User: The target is a class I SAM-dependent methyltransferase from Limosilactobacillus fermentum, possibly just one domain: MQSTKYKLIDRVVGETRLAATDQVLDLGCGHGAVMLAVAKHLEAPGKVTGVDIWKKVDQAGNSQAATQAVIEAAGVSQVAQLQTADMTALPFNDNQFDAVFASLSLHNVKPKQARRQALTEALRVLKPGGRLVIIDIEHSGEYRRALATLGAQEIEVINAGLDGVYGVMVTRVLTASK

The starting design is a 67-residue minibinder: QKEKLSKELREELFELFEIAKYYGSPKIFYAGYKVMLKNNPKNAEALKKFFEELFPELLKFLKSSSQ

Backbone model:
Amino acid sequence: MQSTKYKLIDRVVGETRLAATDQVLDLGCGHGAVMLAVAKHLEAPGKVTGVDIWKKVDQAGNSQAATQAVIEAAGVSQVAQLQTADMTALPFNDNQFDAVFASLSLHNVKPKQARRQALTEALRVLKPGGRLVIIDIEHSGEYRRALATLGAQEIEVINAGLDGVYGVMVTRVLTASK
Amino acid sequence: QKEKLSKELREELFELFEIAKYYGSPKIFYAGYKVMLKNNPKNAEALKKFFEELFPELLKFLKSSSQ
Repeated sequence: MQSTKYKLIDRVVGETRLAATDQVLDLGCGHGAVMLAVAKHLEAPGKVTGVDIWKKVDQAGNSQAATQAVIEAAGVSQVAQLQTADMTALPFNDNQFDAVFASLSLHNVKPKQARRQALTEALRVLKPGGRLVIIDIEHSGEYRRALATLGAQEIEVINAGLDGVYGVMVTRVLTASK
Repeated sequence: QKEKLSKELREELFELFEIAKYYGSPKIFYAGYKVMLKNNPKNAEALKKFFEELFPELLKFLKSSSQ
């Protein structure tokens, strides 16, 4: 059952057609599922950087250290790294990344204006012609409209299938170019 | 004692299990579990109990999948 989520991630990453030396950013990387999928396509100096706020005050606590342990255990430390960052104010240069992913993360950013700021930052750090890929369970229409006003090109939204606890939530894949 | 893990901790450990299952690596599950255990000492007994329920299932799944 959970394997459909990871199969979707693998397919979406494969369809992005990353080059082995690409610089890739994963927004709200969590336990690293997208990073592991991306790492399969990379060779040094290619790199996927995963960012998260890690819930630093969270007593459930799992944080950067757990995700780092996943990366190390998966054997991808040569092409994967972590950094603490807020996706609404990314600590990266303009035009730094070939691709930016956000999987099941952007919907947690509130309010709507903060989600728009995260999209602004995602486009800022993308290189011209770079790809933005959003996998999410809600707000894809909001993302599409915001990205259009921000000047993104080739905006597409595709239904990925019905997954979820309640059976009514639709996972959608939004792709766009800078 | 029948301590319950918080919903958040149960979901987190289960996600590590699912990643490990998909990538065929019990090492991923154990490595993440060890960090969770270190960082949640008051929940250590409950975490260990849940891990001990899941880890044999992971190994069984991976063994059957190798055929």

Where do they meet?

Advisor: The binder's first helix lies along the target's Lys5, Tyr6, Lys7, Asp10, His31 and Leu36. Its second covers a largely nonpolar helical stretch, including the target's Ala65, Ala66, Ala69, Val70, Ala73 and Ala74. Every structure and change in binding here is a prediction, not a measurement.

User: For the first step, what is your best estimate: does I28T strengthen, weaken or preserve binding?

Advisor: It weakens it greatly, by this estimate. The binder's Ile28, on helix 2, rests against the target's Val70, Ala73 and Ala74, whereas threonine reaches only Val70. A smaller, polar side chain probably covers this greasy patch poorly. The binder's Tyr23 gains contacts with the target's Tyr6 and Ala33, but the starting design stays ahead.

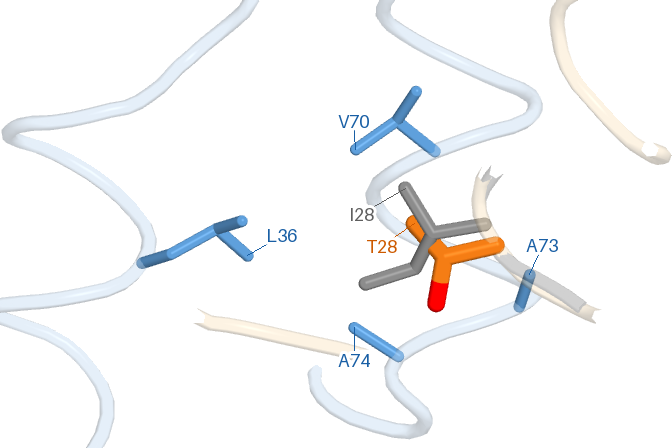
I28T beside the target's Val70, Ala73 and Ala74, with the old side chain gray, the new one orange and target residues blue. Here and below, any dashes link polar atoms that lie close in one sampled model; the description keeps to bonds found in a majority of the models.

User: Is E15Y/I28W expected to keep, gain or lose binding?

Advisor: It is likely to lose a great deal. The binder's Glu15, on helix 1, forms a salt bridge with the target's Lys5 and touches His31, while Ile28 covers the nonpolar patch. The variant cannot be placed on the target with confidence, so its contacts are unknown. Lost charge or added bulk could be responsible, and neither swap can be singled out.

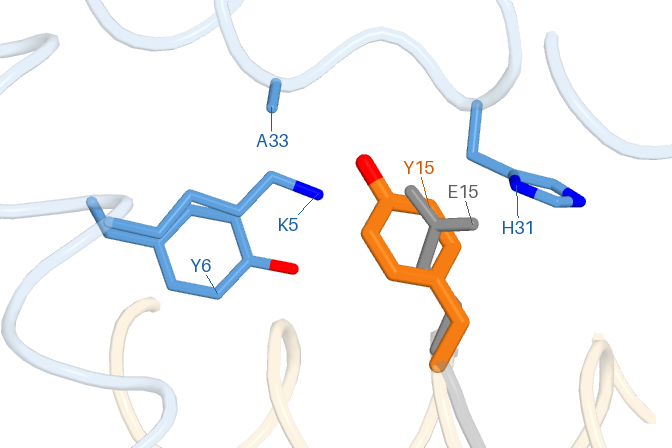
E15Y, with the variant laid onto the earlier pose, near the target's Lys5, Tyr6 and His31.

User: Is E12T/K27E going to bind worse?

Advisor: No, about equally, as predicted. On binder helix 1, Thr12 still touches the target's His31 but lacks Glu12's hydrogen bond to it. On helix 2, Lys27 leans against the target's Ala73, which Glu27 only grazes. Neither interaction seems essential, and the starting design remains the reference.

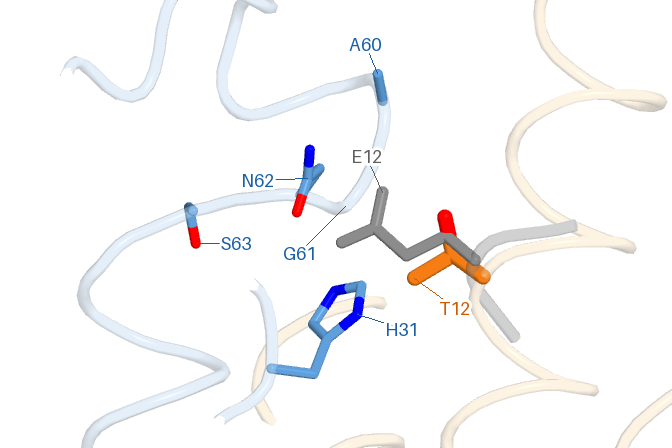
E12T near the target's His31, Gly61 and Asn62.

User: Would you estimate that Y22H strengthens, weakens or preserves binding?

Advisor: It strengthens it, by this estimate. The binder's Tyr22, on helix 1, lies against the target's Tyr6, Lys7 and Asp10 and hydrogen-bonds to Asp10. Histidine keeps that bond and the packing with Tyr6 and Lys7, giving up only the packing with Asp10. A compact polar ring may fit more comfortably beside the carboxylate. This becomes the best design so far.

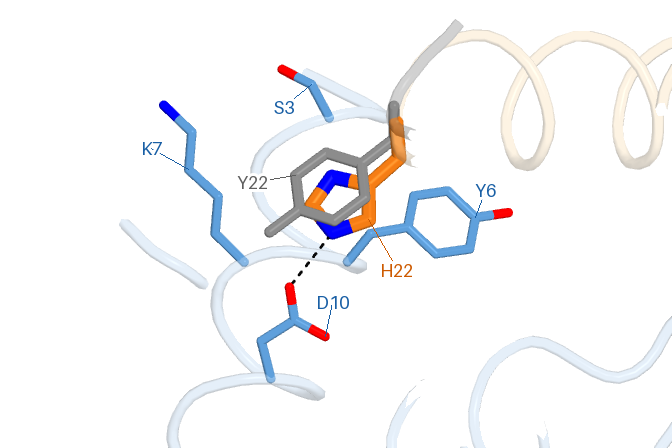
Y22H beside the target's Tyr6, Lys7 and Asp10.

User: With His22 in place, should K60A keep, gain or lose binding?

Advisor: It is likely to keep it. Position 60 is on binder helix 3, where neither lysine nor alanine makes lasting contact with the target. The swap is not carried forward.

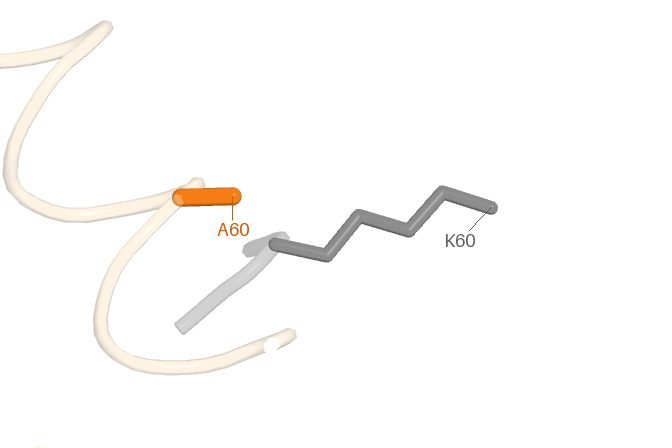
K60A, with no target residue close enough to draw.

User: Will E15N/A31R bind worse?

Advisor: Yes, far worse, in the prediction. The binder's Asn15 touches the target's His31, as Glu15 does, but has no charge. On helix 2, the binder's Ala31 sits against the target's Ala69, whereas arginine only skims Ala69 and Ala73. A long, charged side chain may suit that surface badly, though either swap could cause the loss. New contacts from the binder's Lys27 and Asn39 to the target's Ala73 and Asn62, respectively, do not compensate.

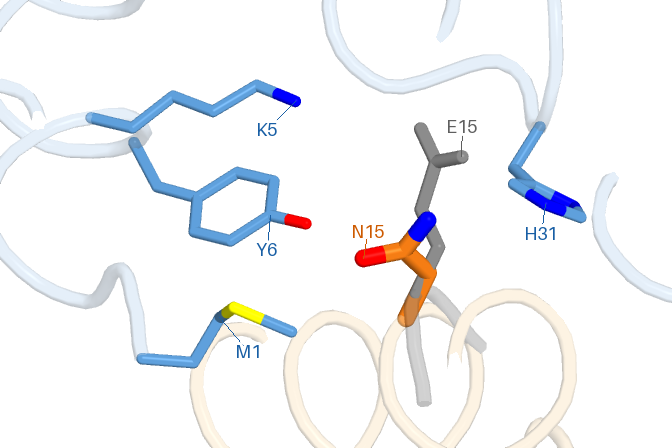
E15N near the target's Lys5, Tyr6 and His31.

User: What is your estimate for F14H: stronger, weaker or preserved binding?

Advisor: Preserved, by this estimate. The binder's Phe14, on helix 1, just brushes the target's Gln2, and histidine holds no contact. There seems to be little to lose here, and Phe14 stays.

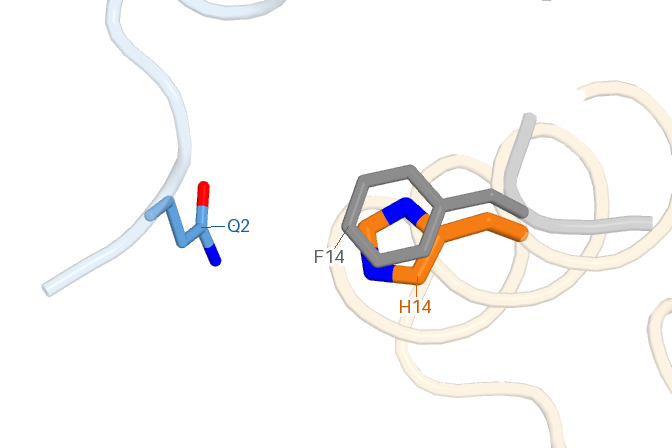
F14H near the target's Gln2.

User: Is E15L expected to keep, gain or lose binding?

Advisor: It is likely to lose much of it. Leucine still touches the target's His31, while the binder's Ile19 loses contact with the target's Ala33. This step isolates position 15, and all three variants lacking its glutamate fare far worse. An acid may suit the neighborhood of the target's Lys5 and His31. However, the original salt bridge is not seen in the best design so far, so the contacts explain the loss only partly.

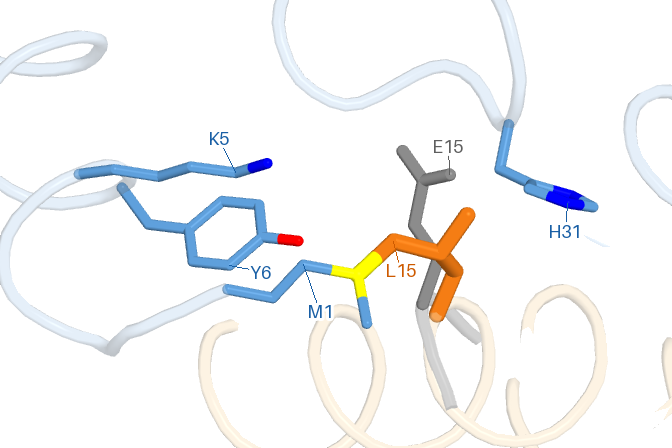
E15L near the target's Lys5, Tyr6 and His31.

User: Is F14I going to bind worse?

Advisor: No, the prediction is about equal. Isoleucine gives up the faint touch between the binder's Phe14 and the target's Gln2. With polar and greasy replacements both tolerated, this position looks peripheral. The best design so far stands.

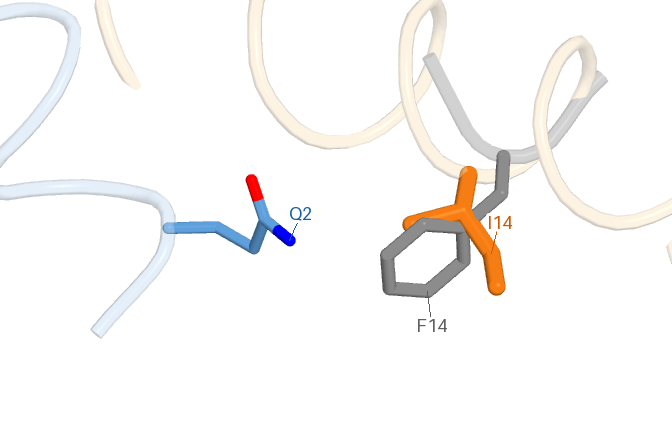
F14I near the target's Gln2.

User: By your estimate, does V35A strengthen, weaken or preserve binding?

Advisor: It strengthens the predicted binding. On binder helix 2, alanine meets the target's Ala65 and Ala66 just as valine does, and the binder's Glu15 gains a hydrogen bond to the target's His31. Alanine favors helices more than branched valine, and its smaller size may let the surfaces settle together. Ala35 joins His22 in the best design so far.

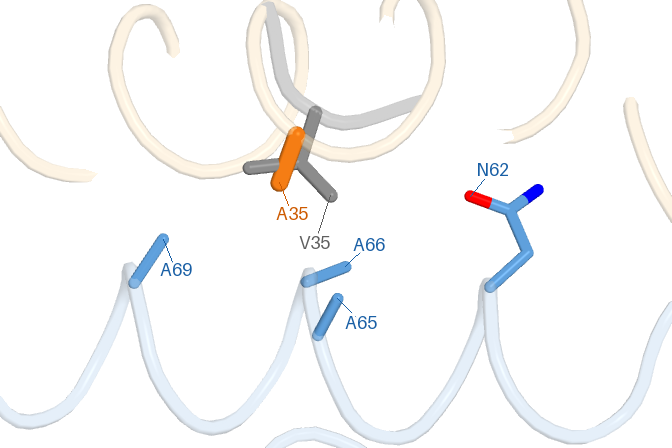
V35A facing the target's Ala65, Ala66 and Ala69.

User: Should F61Y keep, gain or lose binding?

Advisor: It is likely to keep it. The swap adds a hydroxyl on binder helix 3, but neither ring engages the target. Phe61 is retained.

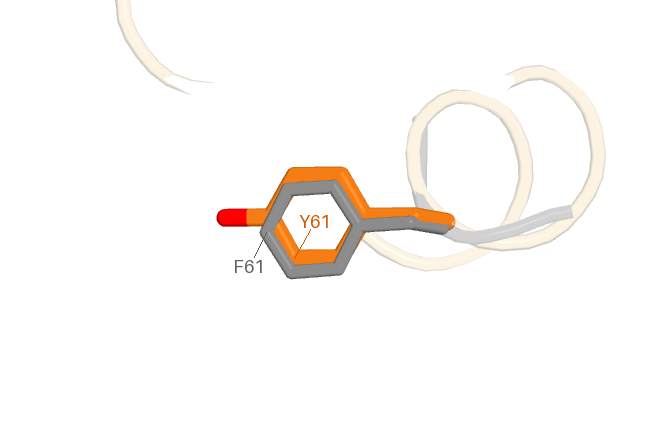
F61Y, with no target residue near enough to show.

User: Will E11A bind worse?

Advisor: No, about equally, according to the prediction. Although on binder helix 1, neither Glu11 nor Ala11 has a stable contact with the target. Unlike the acid at 15, this one appears dispensable. The swap is left behind.

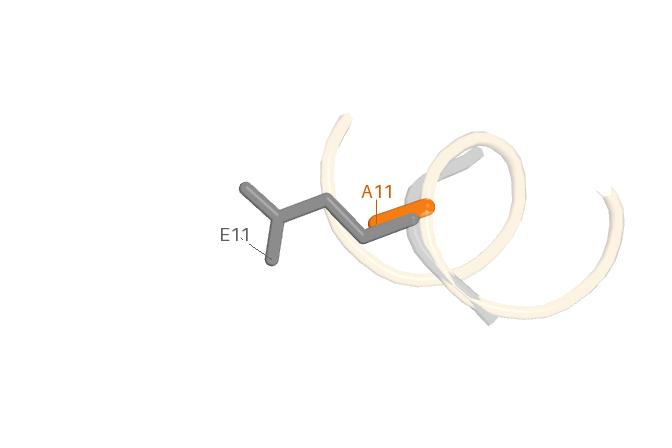
E11A, with no target residue within drawing range.

User: Do you estimate that G32A/N39E strengthens, weakens or preserves binding?

Advisor: It strengthens it, by this estimate. Both swaps are on binder helix 2. Gly32 grazes the target's Ala66 and Ala69, and alanine adds a light touch on Val70. Asn39 lies against the target's Asn62, while glutamate meets Ala65 instead. Meanwhile, the binder's Glu12 stops packing against the target's His31. Both new residues favor helices more than the old ones, which may steady this face, but the credit cannot be divided. Both enter the best design so far.

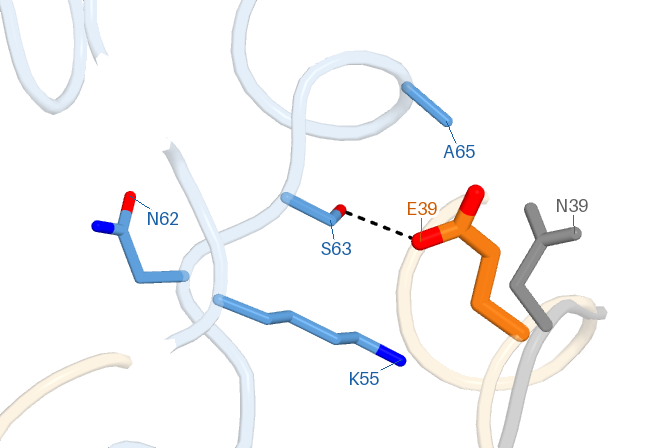
N39E near the target's Asn62, Ser63 and Ala65.

User: Is L16F expected to keep, gain or lose binding?

Advisor: It is likely to keep it. The binder's Leu16, on helix 1, touches the target's His31, and phenylalanine also reaches Ala66 and Val70. The binder's Glu15 gains a hydrogen bond to the target's Tyr6, and its Ala35 shifts from the target's Ala65 to Ala66. There seems to be room for a ring, but extra contacts bring no clear benefit, so Leu16 stays.

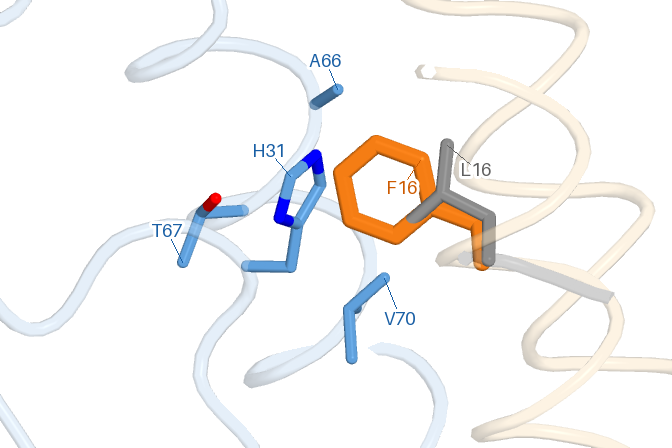
L16F beside the target's His31, Ala66 and Val70.

User: Is I19W/E39Y going to bind worse?

Advisor: Yes, it is predicted to be far worse. The binder's Ile19, on helix 1, nestles among the target's Tyr6, His31 and Ala33. Tryptophan loses His31 and reaches Gly32 and Leu36. The binder's Tyr39 keeps the target's Ala65 and adds Asn62.

Nearby, the binder's Glu18 leaves the target's Tyr6. The binder's Tyr23 gains the target's Ala74 but loses Lys40 and a hydrogen bond to the Ala37 backbone. Tryptophan may be wedging helix 1 out of place, though Tyr39 could contribute too.

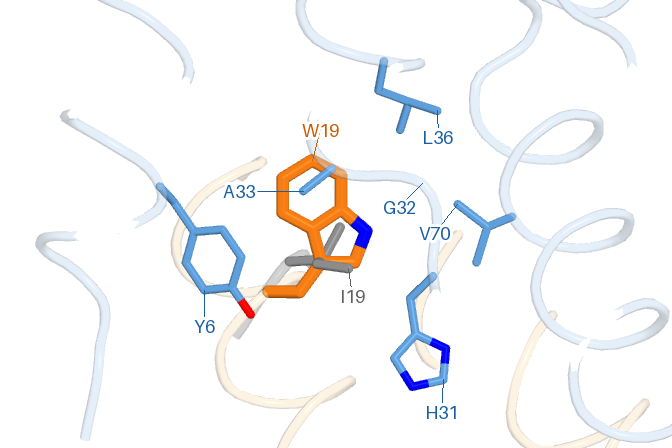
I19W among the target's Tyr6, His31, Gly32, Ala33 and Leu36.

User: What is your estimate for F55D: does it strengthen, weaken or preserve binding?

Advisor: It weakens it, by this estimate. Neither residue at this position on binder helix 3 holds onto the target, so interface contacts offer no explanation. Phe55 may support the binder's own core, where a charged aspartate would be costly. The swap is dropped.

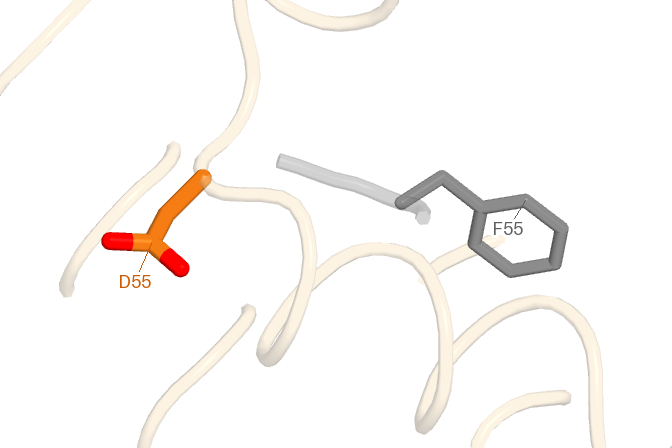
F55D, with the old binder laid onto the new pose and no target residue close enough to draw.

User: Should K2D/E8A keep, gain or lose binding?

Advisor: It is likely to keep it. Early in binder helix 1, position 2 makes no lasting contact with either side chain, and Ala8 loses Glu8's slight touch on the target's Ala60. The binder's Glu12 packs against the target's His31 again, without evident benefit. Neither swap is kept.

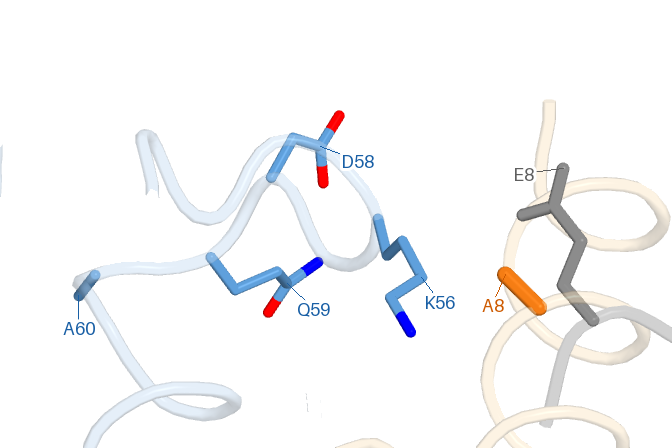
E8A near the target's Gln59 and Ala60.

User: Will Y23F bind worse?

Advisor: No, about equally, as modelled. The binder's Tyr23, on helix 1, rests against the target's Leu36 and Lys40 and hydrogen-bonds to the Ala37 backbone. Phenylalanine loses that bond and Lys40 but lies against Leu36 and Ala37, while the binder's Glu18 picks up the target's Gln2. The ring appears to matter more than the hydroxyl. Tyr23 stays.

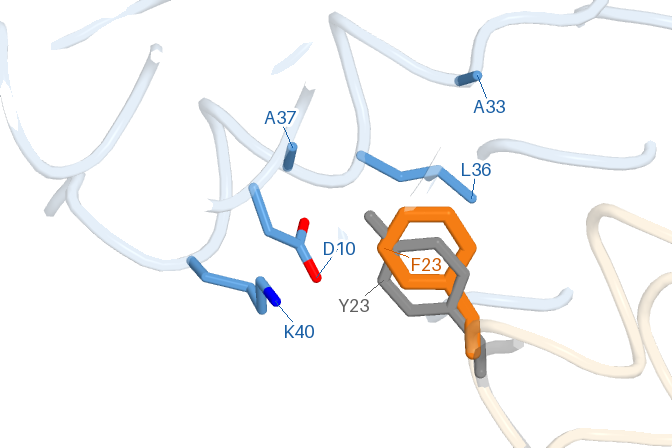
Y23F beside the target's Leu36, Ala37 and Lys40.

User: Which design comes out best overall?

Advisor: The one carrying Y22H/G32A/V35A/N39E, which has a confidently modelled interface and is predicted to bind far better than the start: QKEKLSKELREELFELFEIAKHYGSPKIFYAAYKAMLKENPKNAEALKKFFEELFPELLKFLKSSSQ

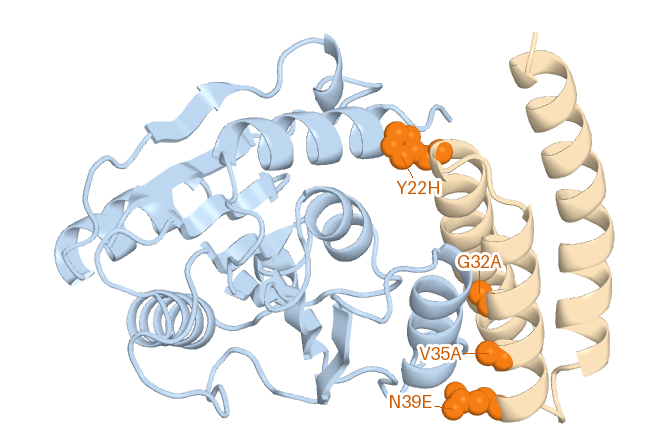
The whole final complex, with the target pale blue, the binder pale orange and side chains that differ from the start as orange spheres.

User: What does this target want from a binder?

Advisor: On binder helix 1, the predictions favor glutamate at 15 beside the target's His31, and histidine over tyrosine at 22, hydrogen-bonded to the target's Asp10. Binder position 19 appears to suit a mid-sized nonpolar side chain among the target's Tyr6, His31 and Ala33. Leucine or phenylalanine serves at binder position 16, and tyrosine or phenylalanine at 23, over the target's Leu36.

On helix 2, they favor isoleucine at 28 against the target's Val70, Ala73 and Ala74, alanine at 35 facing the target's alanines, and the binder's Ala32 and Glu39 as a pair.

They disfavor leucine at binder position 15, threonine at 28 and aspartate at 55, even though that last position lies off the interface. Large residues at 19, 28, 31 and 39 also look risky, although each appears only alongside another swap. Overall, the predicted gains come from compact or helix-friendly side chains and well-placed polar groups, while more contacts alone do not ensure a better design.